Engineer: The target is an Oligopeptidase A N-terminal domain-containing protein from Aphanomyces: MVNPLTRCVEDYSLPPFAQLRPDDIAPALRTAMAEFASDLVAIEDDLACPDAEISWESVMDRLEIIDDPLERLWSIVTQLMQVVNVPELRAAHADVQEEIVSLQSKRAQSLVVFQAMTTLRHSAAYESYTTEQQVYVVRVYEEESSAIKFPH

The starting nanobody, numbered sequentially, is: QVQLVESGGGSVQAGGSLRLSCAASGNTLSKYAVGWFRQAPGKEREGVAALRLSQGITYYADSVKGRFTVSLDNAKNTVYLQMNSLKPEDTALYYCAALKYVALIYLLRPGAYSYWGQGTQVTVSA

Here is the predicted structure of the unmutated complex.
């Protein structure tokens, strides 16, 4: 049986709320999280290459692209809870939420991605970015640039 | 920017085979996600097979699993769709499409792709 939650995300279609059950949630989200992890490894591998192209497209747009499916799935689950808030759904939501936070922490702590963002911050191309792009790059750089100044 | 040209379509009897080609110019496909799509008369365009070349990942629609195989010839900058055990319901206009970055879950979604070929007709007779 095809999971209707996974299907609607794959097809980029409206969620079939009448067909969704609590048992559909964890399998769909865990599959999406595994695919996200694979996409992130691919980004990291590409960015770690000595001749990697470091640009807004290869770093920022690409990260946004892989974030989208999981964000959409989570949004559907959150919306379902507003309509059908039963113990089974609450338990499934709580379990998956903890796993999503852990995965997003791994994404946020990627050294390879941080180094790529540092490269963007100091590139000539930075001056041609929109104000929003510049603010975002600076915020991430400042929040994640607390390098240990005293080794050991 | 990449330009895509499909070829290899034609007419074949049920149970037969065809190999479609998607030749690219303007950029190399090795850094792209490439998908094969089809549209039968009166139906919406649907994903058939796709690959993301940097990881060698392939995806297939359930209706073609075990019968169709997608592959790349990097030297010729060409993606192939080998179609075996063809059925009348495989009759459609077949397109290839590409985009540099596509999330894995969207590999078979037509809306995930920006560069499209003009299509090649496949007709499978009973």

Analyst: All structures and binding changes here are computed, not measured.

Engineer: What does K100R+Y101V do to the starting design?

Analyst: Predicted binding is much weaker. In the binder's CDR3, K100 forms a salt bridge with target E53, while Y101 lies against target E57, S58 and R62. The variant has no reliable pose. Valine may be too short to replace the ring, but the two mutations can't be separated.

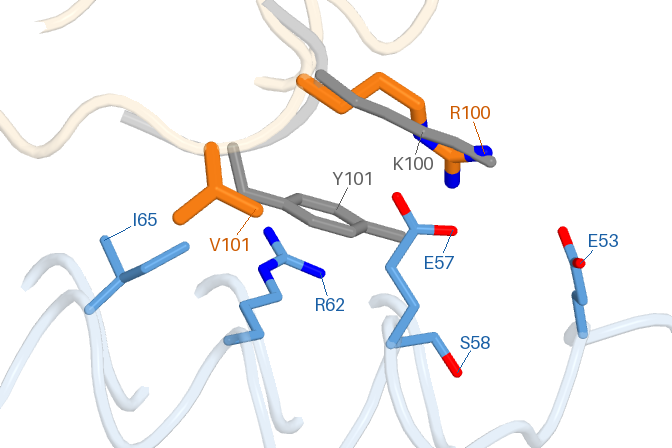
K100R+Y101V on the earlier pose near target E53, E57, S58 and R62, with old side chains gray, new ones orange and target residues blue. Throughout, dashed lines are the polar contacts of just the one model drawn; a bond that most other predictions lack is treated as absent in the text.

Engineer: What about I57H, in CDR2?

Analyst: Predicted binding is essentially unchanged. Binder I57 only grazes target S38, and histidine finds no lasting partner. Binder Y59 loses its hydrogen bond to target E35, and binder L104 its packing on target D39, without evident cost. The starting design remains the current lead.

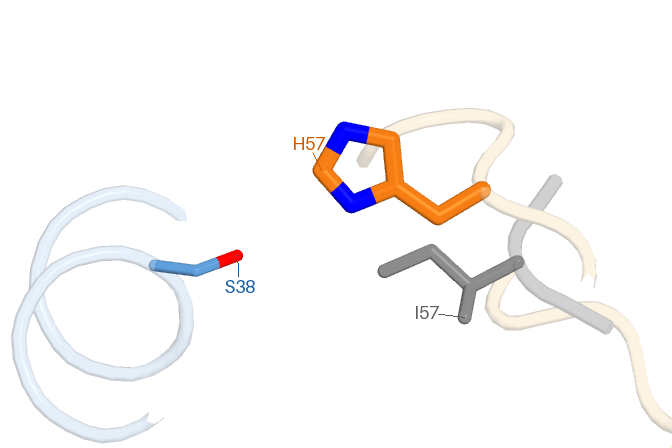
I57H beside target S38.

Engineer: And V102L+Y106W?

Analyst: That is expected to reduce affinity sharply. Binder V102 just brushes target I65, whereas binder Y106 sits against target V9, Y12 and P69 and hydrogen-bonds to D68 and R72. With both enlarged, no dependable pose emerges. Crowding is plausible at either position.

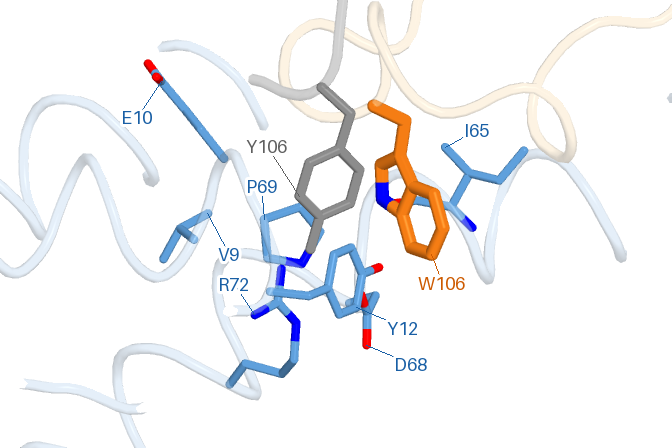
Y106W among target V9, Y12, D68, P69 and R72.

Engineer: How does Y101D+Y106W+R109N fare?

Analyst: It is predicted to weaken binding greatly, and the model cannot place it with confidence. Besides changing both tyrosines, it shortens binder R109, which rests on target D11 and Y12. Aspartate at 101 could also be repelled by target E57, though no single mutation can be blamed.

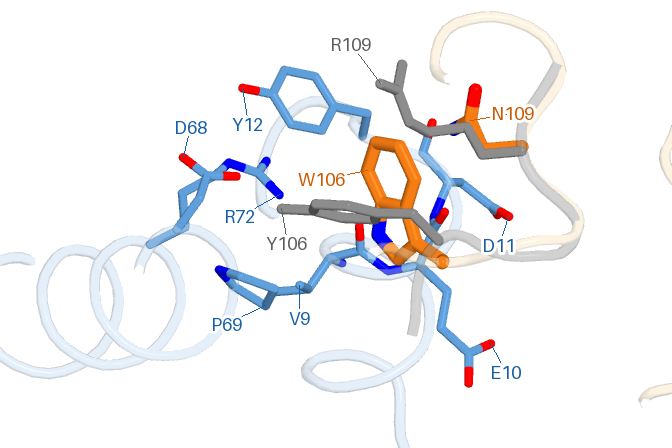
Y106W+R109N on the earlier pose, near target V9, D11, Y12 and P69.

Engineer: What happens with Y59D+Y101Q?

Analyst: Predicted binding is far weaker, with no trustworthy pose. Binder Y59 hydrogen-bonds to target E35, so aspartate would set one acid near another. Glutamine at 101 is neutral but lacks the broad ring that covers target E57, S58 and R62. Either could matter.

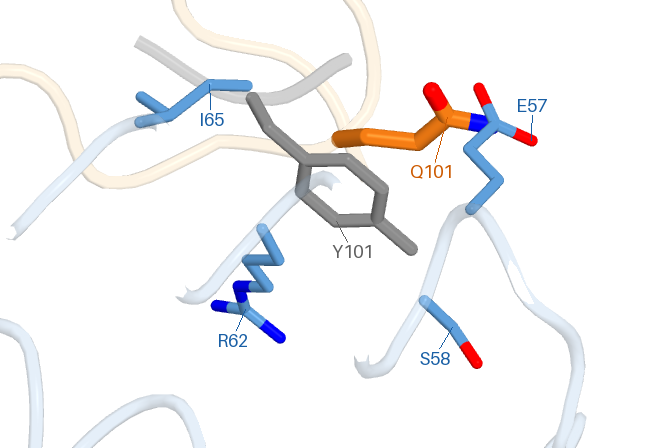
Y101Q on the earlier pose, facing target E57, S58 and R62.

Engineer: Suppose the only mutation is Y106Q.

Analyst: That is expected to enhance affinity, and it becomes the current lead. Glutamine gives up the tyrosine's hydrogen bonds to target D68 and R72, keeps contact with P69 and bonds to the backbone of V9. Binder I105 shifts from target E10 toward A32 and E35, while binder R52 loses its salt bridge to target D39. A slimmer side chain may let the loop settle better.

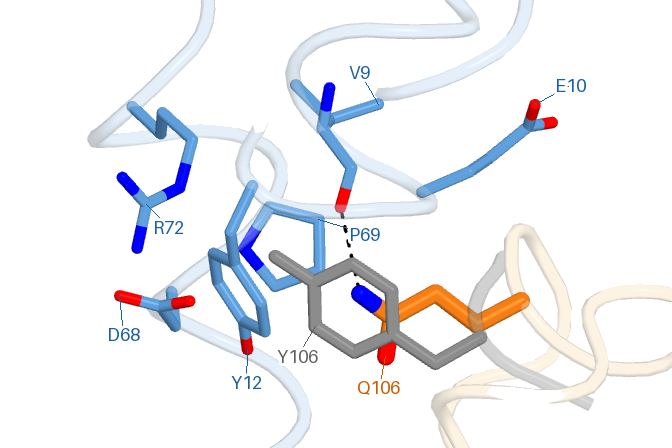
Y106Q near target V9, D68, P69 and R72.

Engineer: What does R109Y add to that?

Analyst: Predicted binding is stronger, so it is carried forward. In the current lead, binder R109 packs only against target E10. Tyrosine spans E10, D11 and Y12 and hydrogen-bonds to the D11 backbone. Although this stretch is acidic, broader contact seems to serve it better than a positive charge.

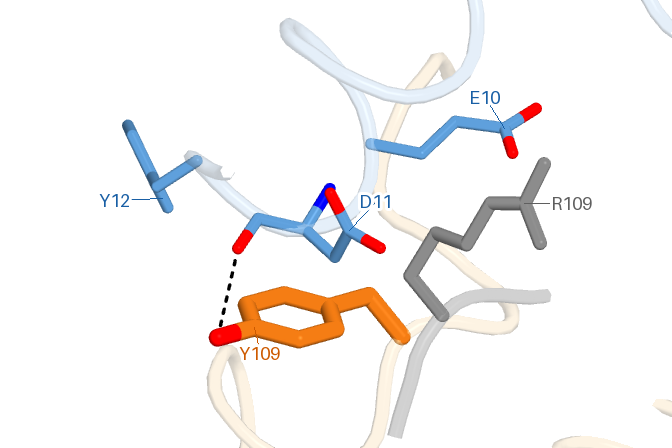
R109Y alongside target E10, D11 and Y12.

Engineer: Now Q106F?

Analyst: It is predicted to weaken binding severely, leaving the pose uncertain. Binder Q106 now hydrogen-bonds to target Y12 and the V9 backbone, and touches Y12 and P69. A phenylalanine side chain can make neither bond, which may be costly in this version of the loop. The current lead keeps glutamine.

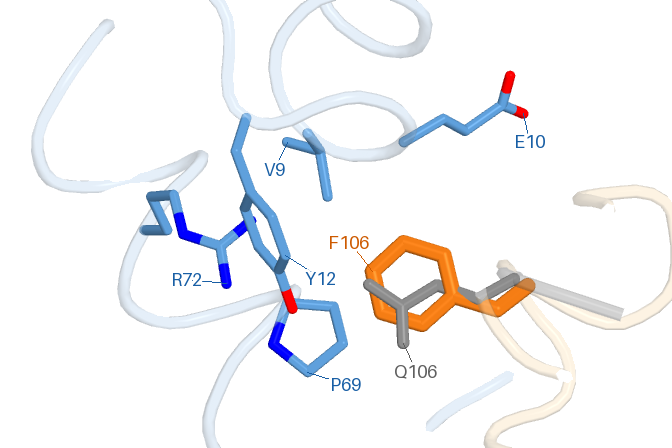
Q106F near target V9, Y12 and P69.

Engineer: How about K100E+V102F?

Analyst: Expected affinity drops steeply, and no convincing pose remains. Glutamate reverses the charge of binder K100, turning its attraction to target E53 into likely repulsion. Phenylalanine adds considerable bulk where binder V102 only skims target I65. Their separate effects are unknown.

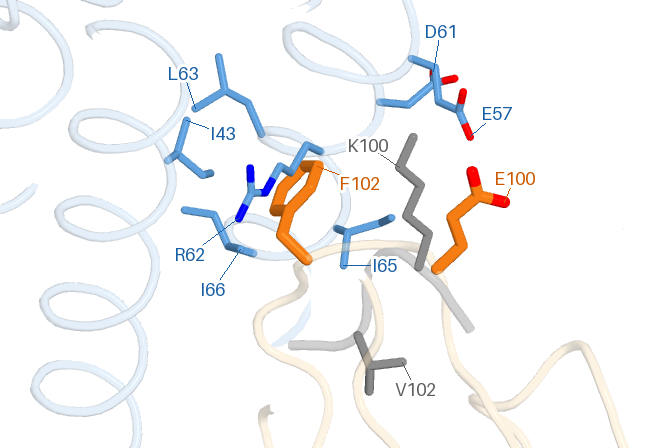
K100E+V102F on the earlier pose, near target E57, R62 and I65.

Engineer: And Y101S+I105T?

Analyst: Predicted binding is much weaker here too, without a reliable pose. Binder Y101 still covers target E57, S58 and R62, and binder I105 lies against target V9, A32, E35 and P69. Smaller, polar replacements probably surrender packing at both sites.

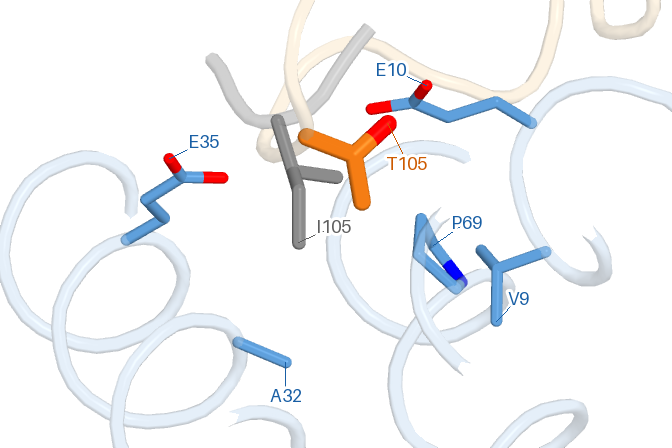
I105T among target V9, A32, E35 and P69.

Engineer: What comes of L53S+L99G+Q106F?

Analyst: Together they are predicted to strengthen binding, and all three enter the current lead. Binder F106 packs on target E10 and P69, without glutamine's hydrogen bonds. Binder positions 53 and 99 make no persistent target contact before or after. Elsewhere, binder R52 gains packing on target D39 and is no longer near the like-charged R62. Binder Q55 trades contact with target A42 for a hydrogen bond to the S38 backbone, and binder A103 loses packing on target I65.

Since Q106F alone is strongly unfavorable, L53S, L99G or both must change its context. They may let the loops rearrange, but the contacts don't establish how.

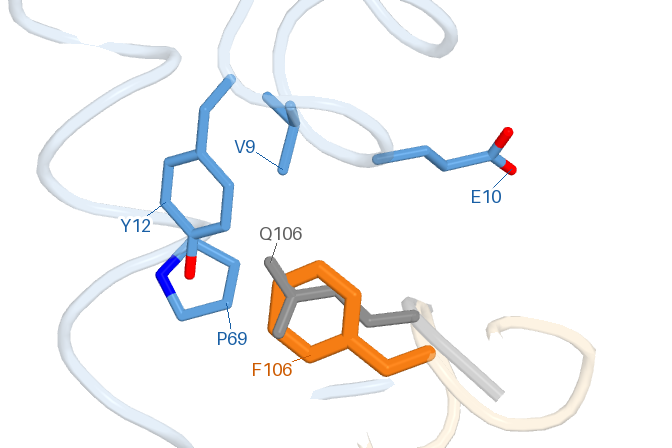
Q106F beside target V9, E10, Y12 and P69.

Engineer: What is the effect of R52H+A103S?

Analyst: It is expected to reduce affinity heavily, and the pose becomes unreliable. Binder R52 now packs on target D39 and A42 and forms a salt bridge with D39. Histidine, shorter and mostly neutral, is unlikely to preserve that. Serine also adds polarity where binder A103 lightly meets target D39, I65 and I66, so the cause is unresolved.

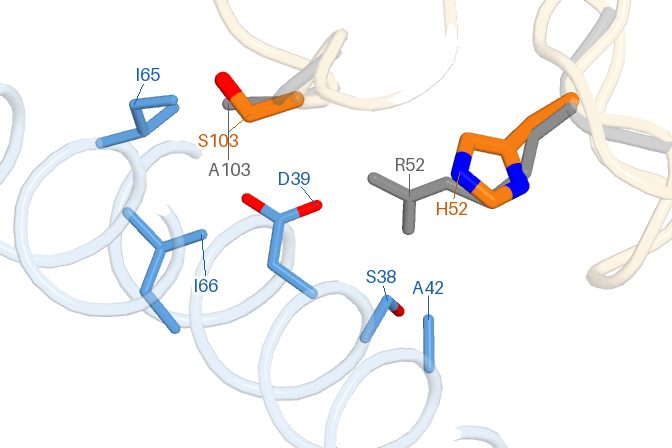
R52H+A103S on the earlier pose, near target D39, A42, I65 and I66.

Engineer: Then I105R+F106I?

Analyst: Predicted binding is stronger, making this the current lead. Arginine at 105 retains isoleucine's contacts with target V9 and P69, adds T6 and E35, and forms a salt bridge with E35. Its long chain can pack while its tip meets the acid. Binder 106 moves from target E10 and P69 to E10 and Y12, and binder Y109 regains packing on target D11 and Y12. The credit belongs to the pair.

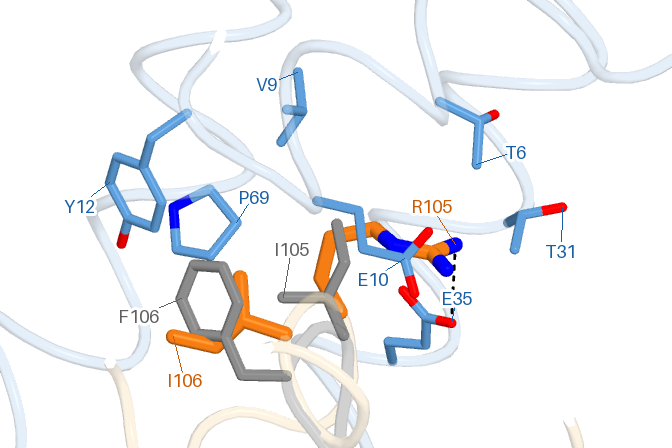
I105R+F106I among target T6, V9, E10, Y12, E35 and P69.

Engineer: Where does Y109W take it?

Analyst: To far weaker predicted binding. Binder Y109 rests on target D11 and Y12, but tryptophan holds no consistent contact. Binder R105 also loses packing on target E35, and binder I106 on target Y12. The larger ring may fit poorly and disturb its neighbors, so tyrosine stays.

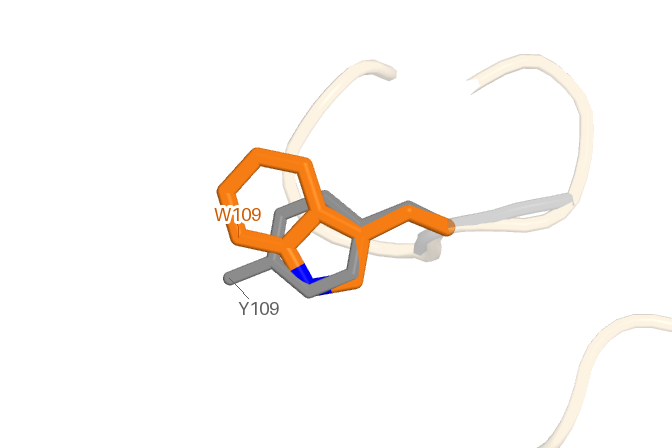
Y109W with the old binder laid onto the new pose, and no target residue near enough to draw.

Engineer: What about R105I+Y109R?

Analyst: Restoring those starting residues is predicted to weaken binding. Binder R109 forms a salt bridge with target D11, packs on E10 and hydrogen-bonds to its backbone, while binder Q55 regains target A42. However, binder I105 reaches only target V9 and P69, without the E35 salt bridge, and binder I106 loses target E10 and Y12. The losses apparently outweigh the gains, and the current lead stands.

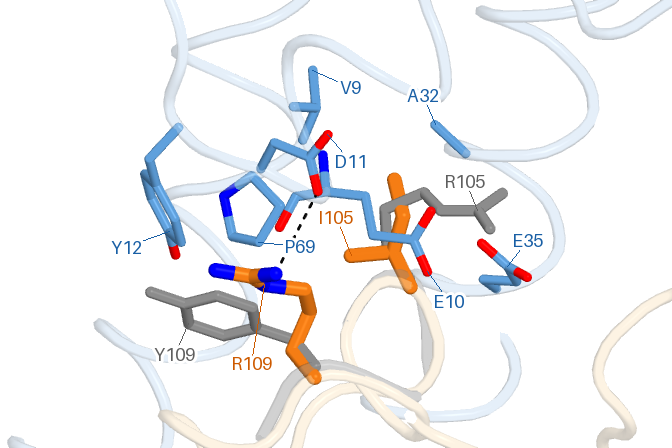
R105I+Y109R near target V9, E10, D11, Y12, E35 and P69.

Engineer: And R52S+Y101V+Y109R?

Analyst: Expected affinity falls dramatically, with no credible pose. This removes binder R52's salt bridge to target D39, binder Y101's ring against target E57, S58 and R62, and binder Y109's ring against target D11 and Y12. Any or all could contribute.

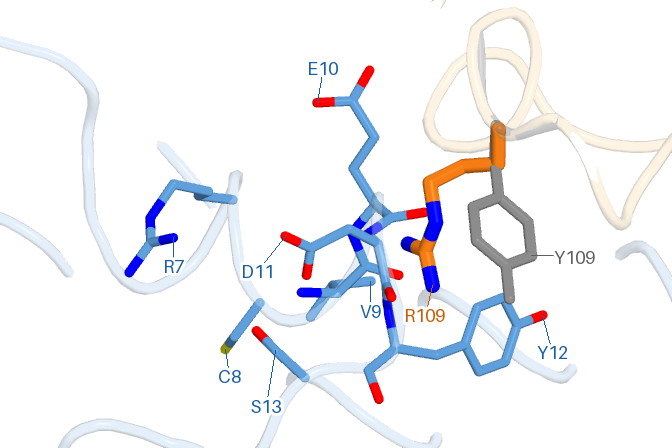
Y109R on the earlier pose, beside target E10, D11 and Y12.

Engineer: Which design comes out best overall?

Analyst: The one from the I105R+F106I step, which differs from the start by L53S+L99G+I105R+Y106I+R109Y. Its modelled interface is confident, and its predicted binding is far stronger than the start's. Its sequence is: QVQLVESGGGSVQAGGSLRLSCAASGNTLSKYAVGWFRQAPGKEREGVAALRSSQGITYYADSVKGRFTVSLDNAKNTVYLQMNSLKPEDTALYYCAAGKYVALRILLYPGAYSYWGQGTQVTVSA

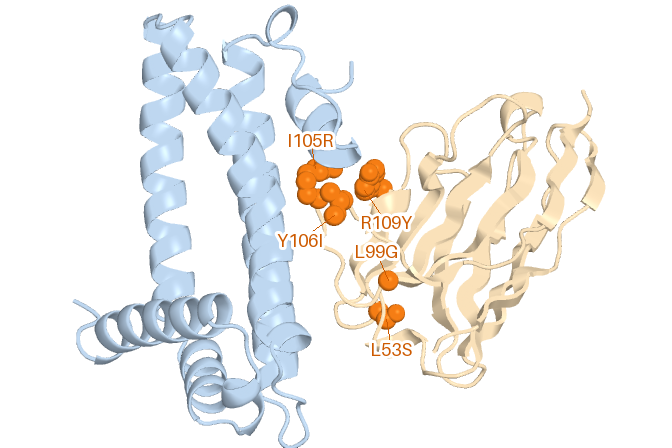
The whole complex, with the target pale blue, the binder pale orange and side chains that differ from the start as orange spheres.

Engineer: So what does this target want from a binder?

Analyst: The predictions favor long, positive side chains facing its helical acids: binder R52 at target D39, and binder R105 at target E35, also packing on T6, V9 and P69. Binder Y59 hydrogen-bonds to the same E35, binder L104 lies across target E35 and D39, and binder Q55 bonds to the target S38 backbone.

They favor tyrosine at binder 109, against target D11 and Y12, over arginine or tryptophan. They also support keeping binder Y101 against target E57, S58 and R62: every variant replacing it fares far worse, though each carries other mutations. Binder 106 depends on context. Glutamine improves on the starting tyrosine, phenylalanine is favorable only alongside S53 and G99, and the best design has isoleucine against target E10 and Y12.

The predictions argue against tryptophan at binder 109 and, less certainly because the mutations come in combination, against tryptophan at 106, extra bulk at 102, shortening R52, and acids at 59, 100 or 101, which would face the target's own acids.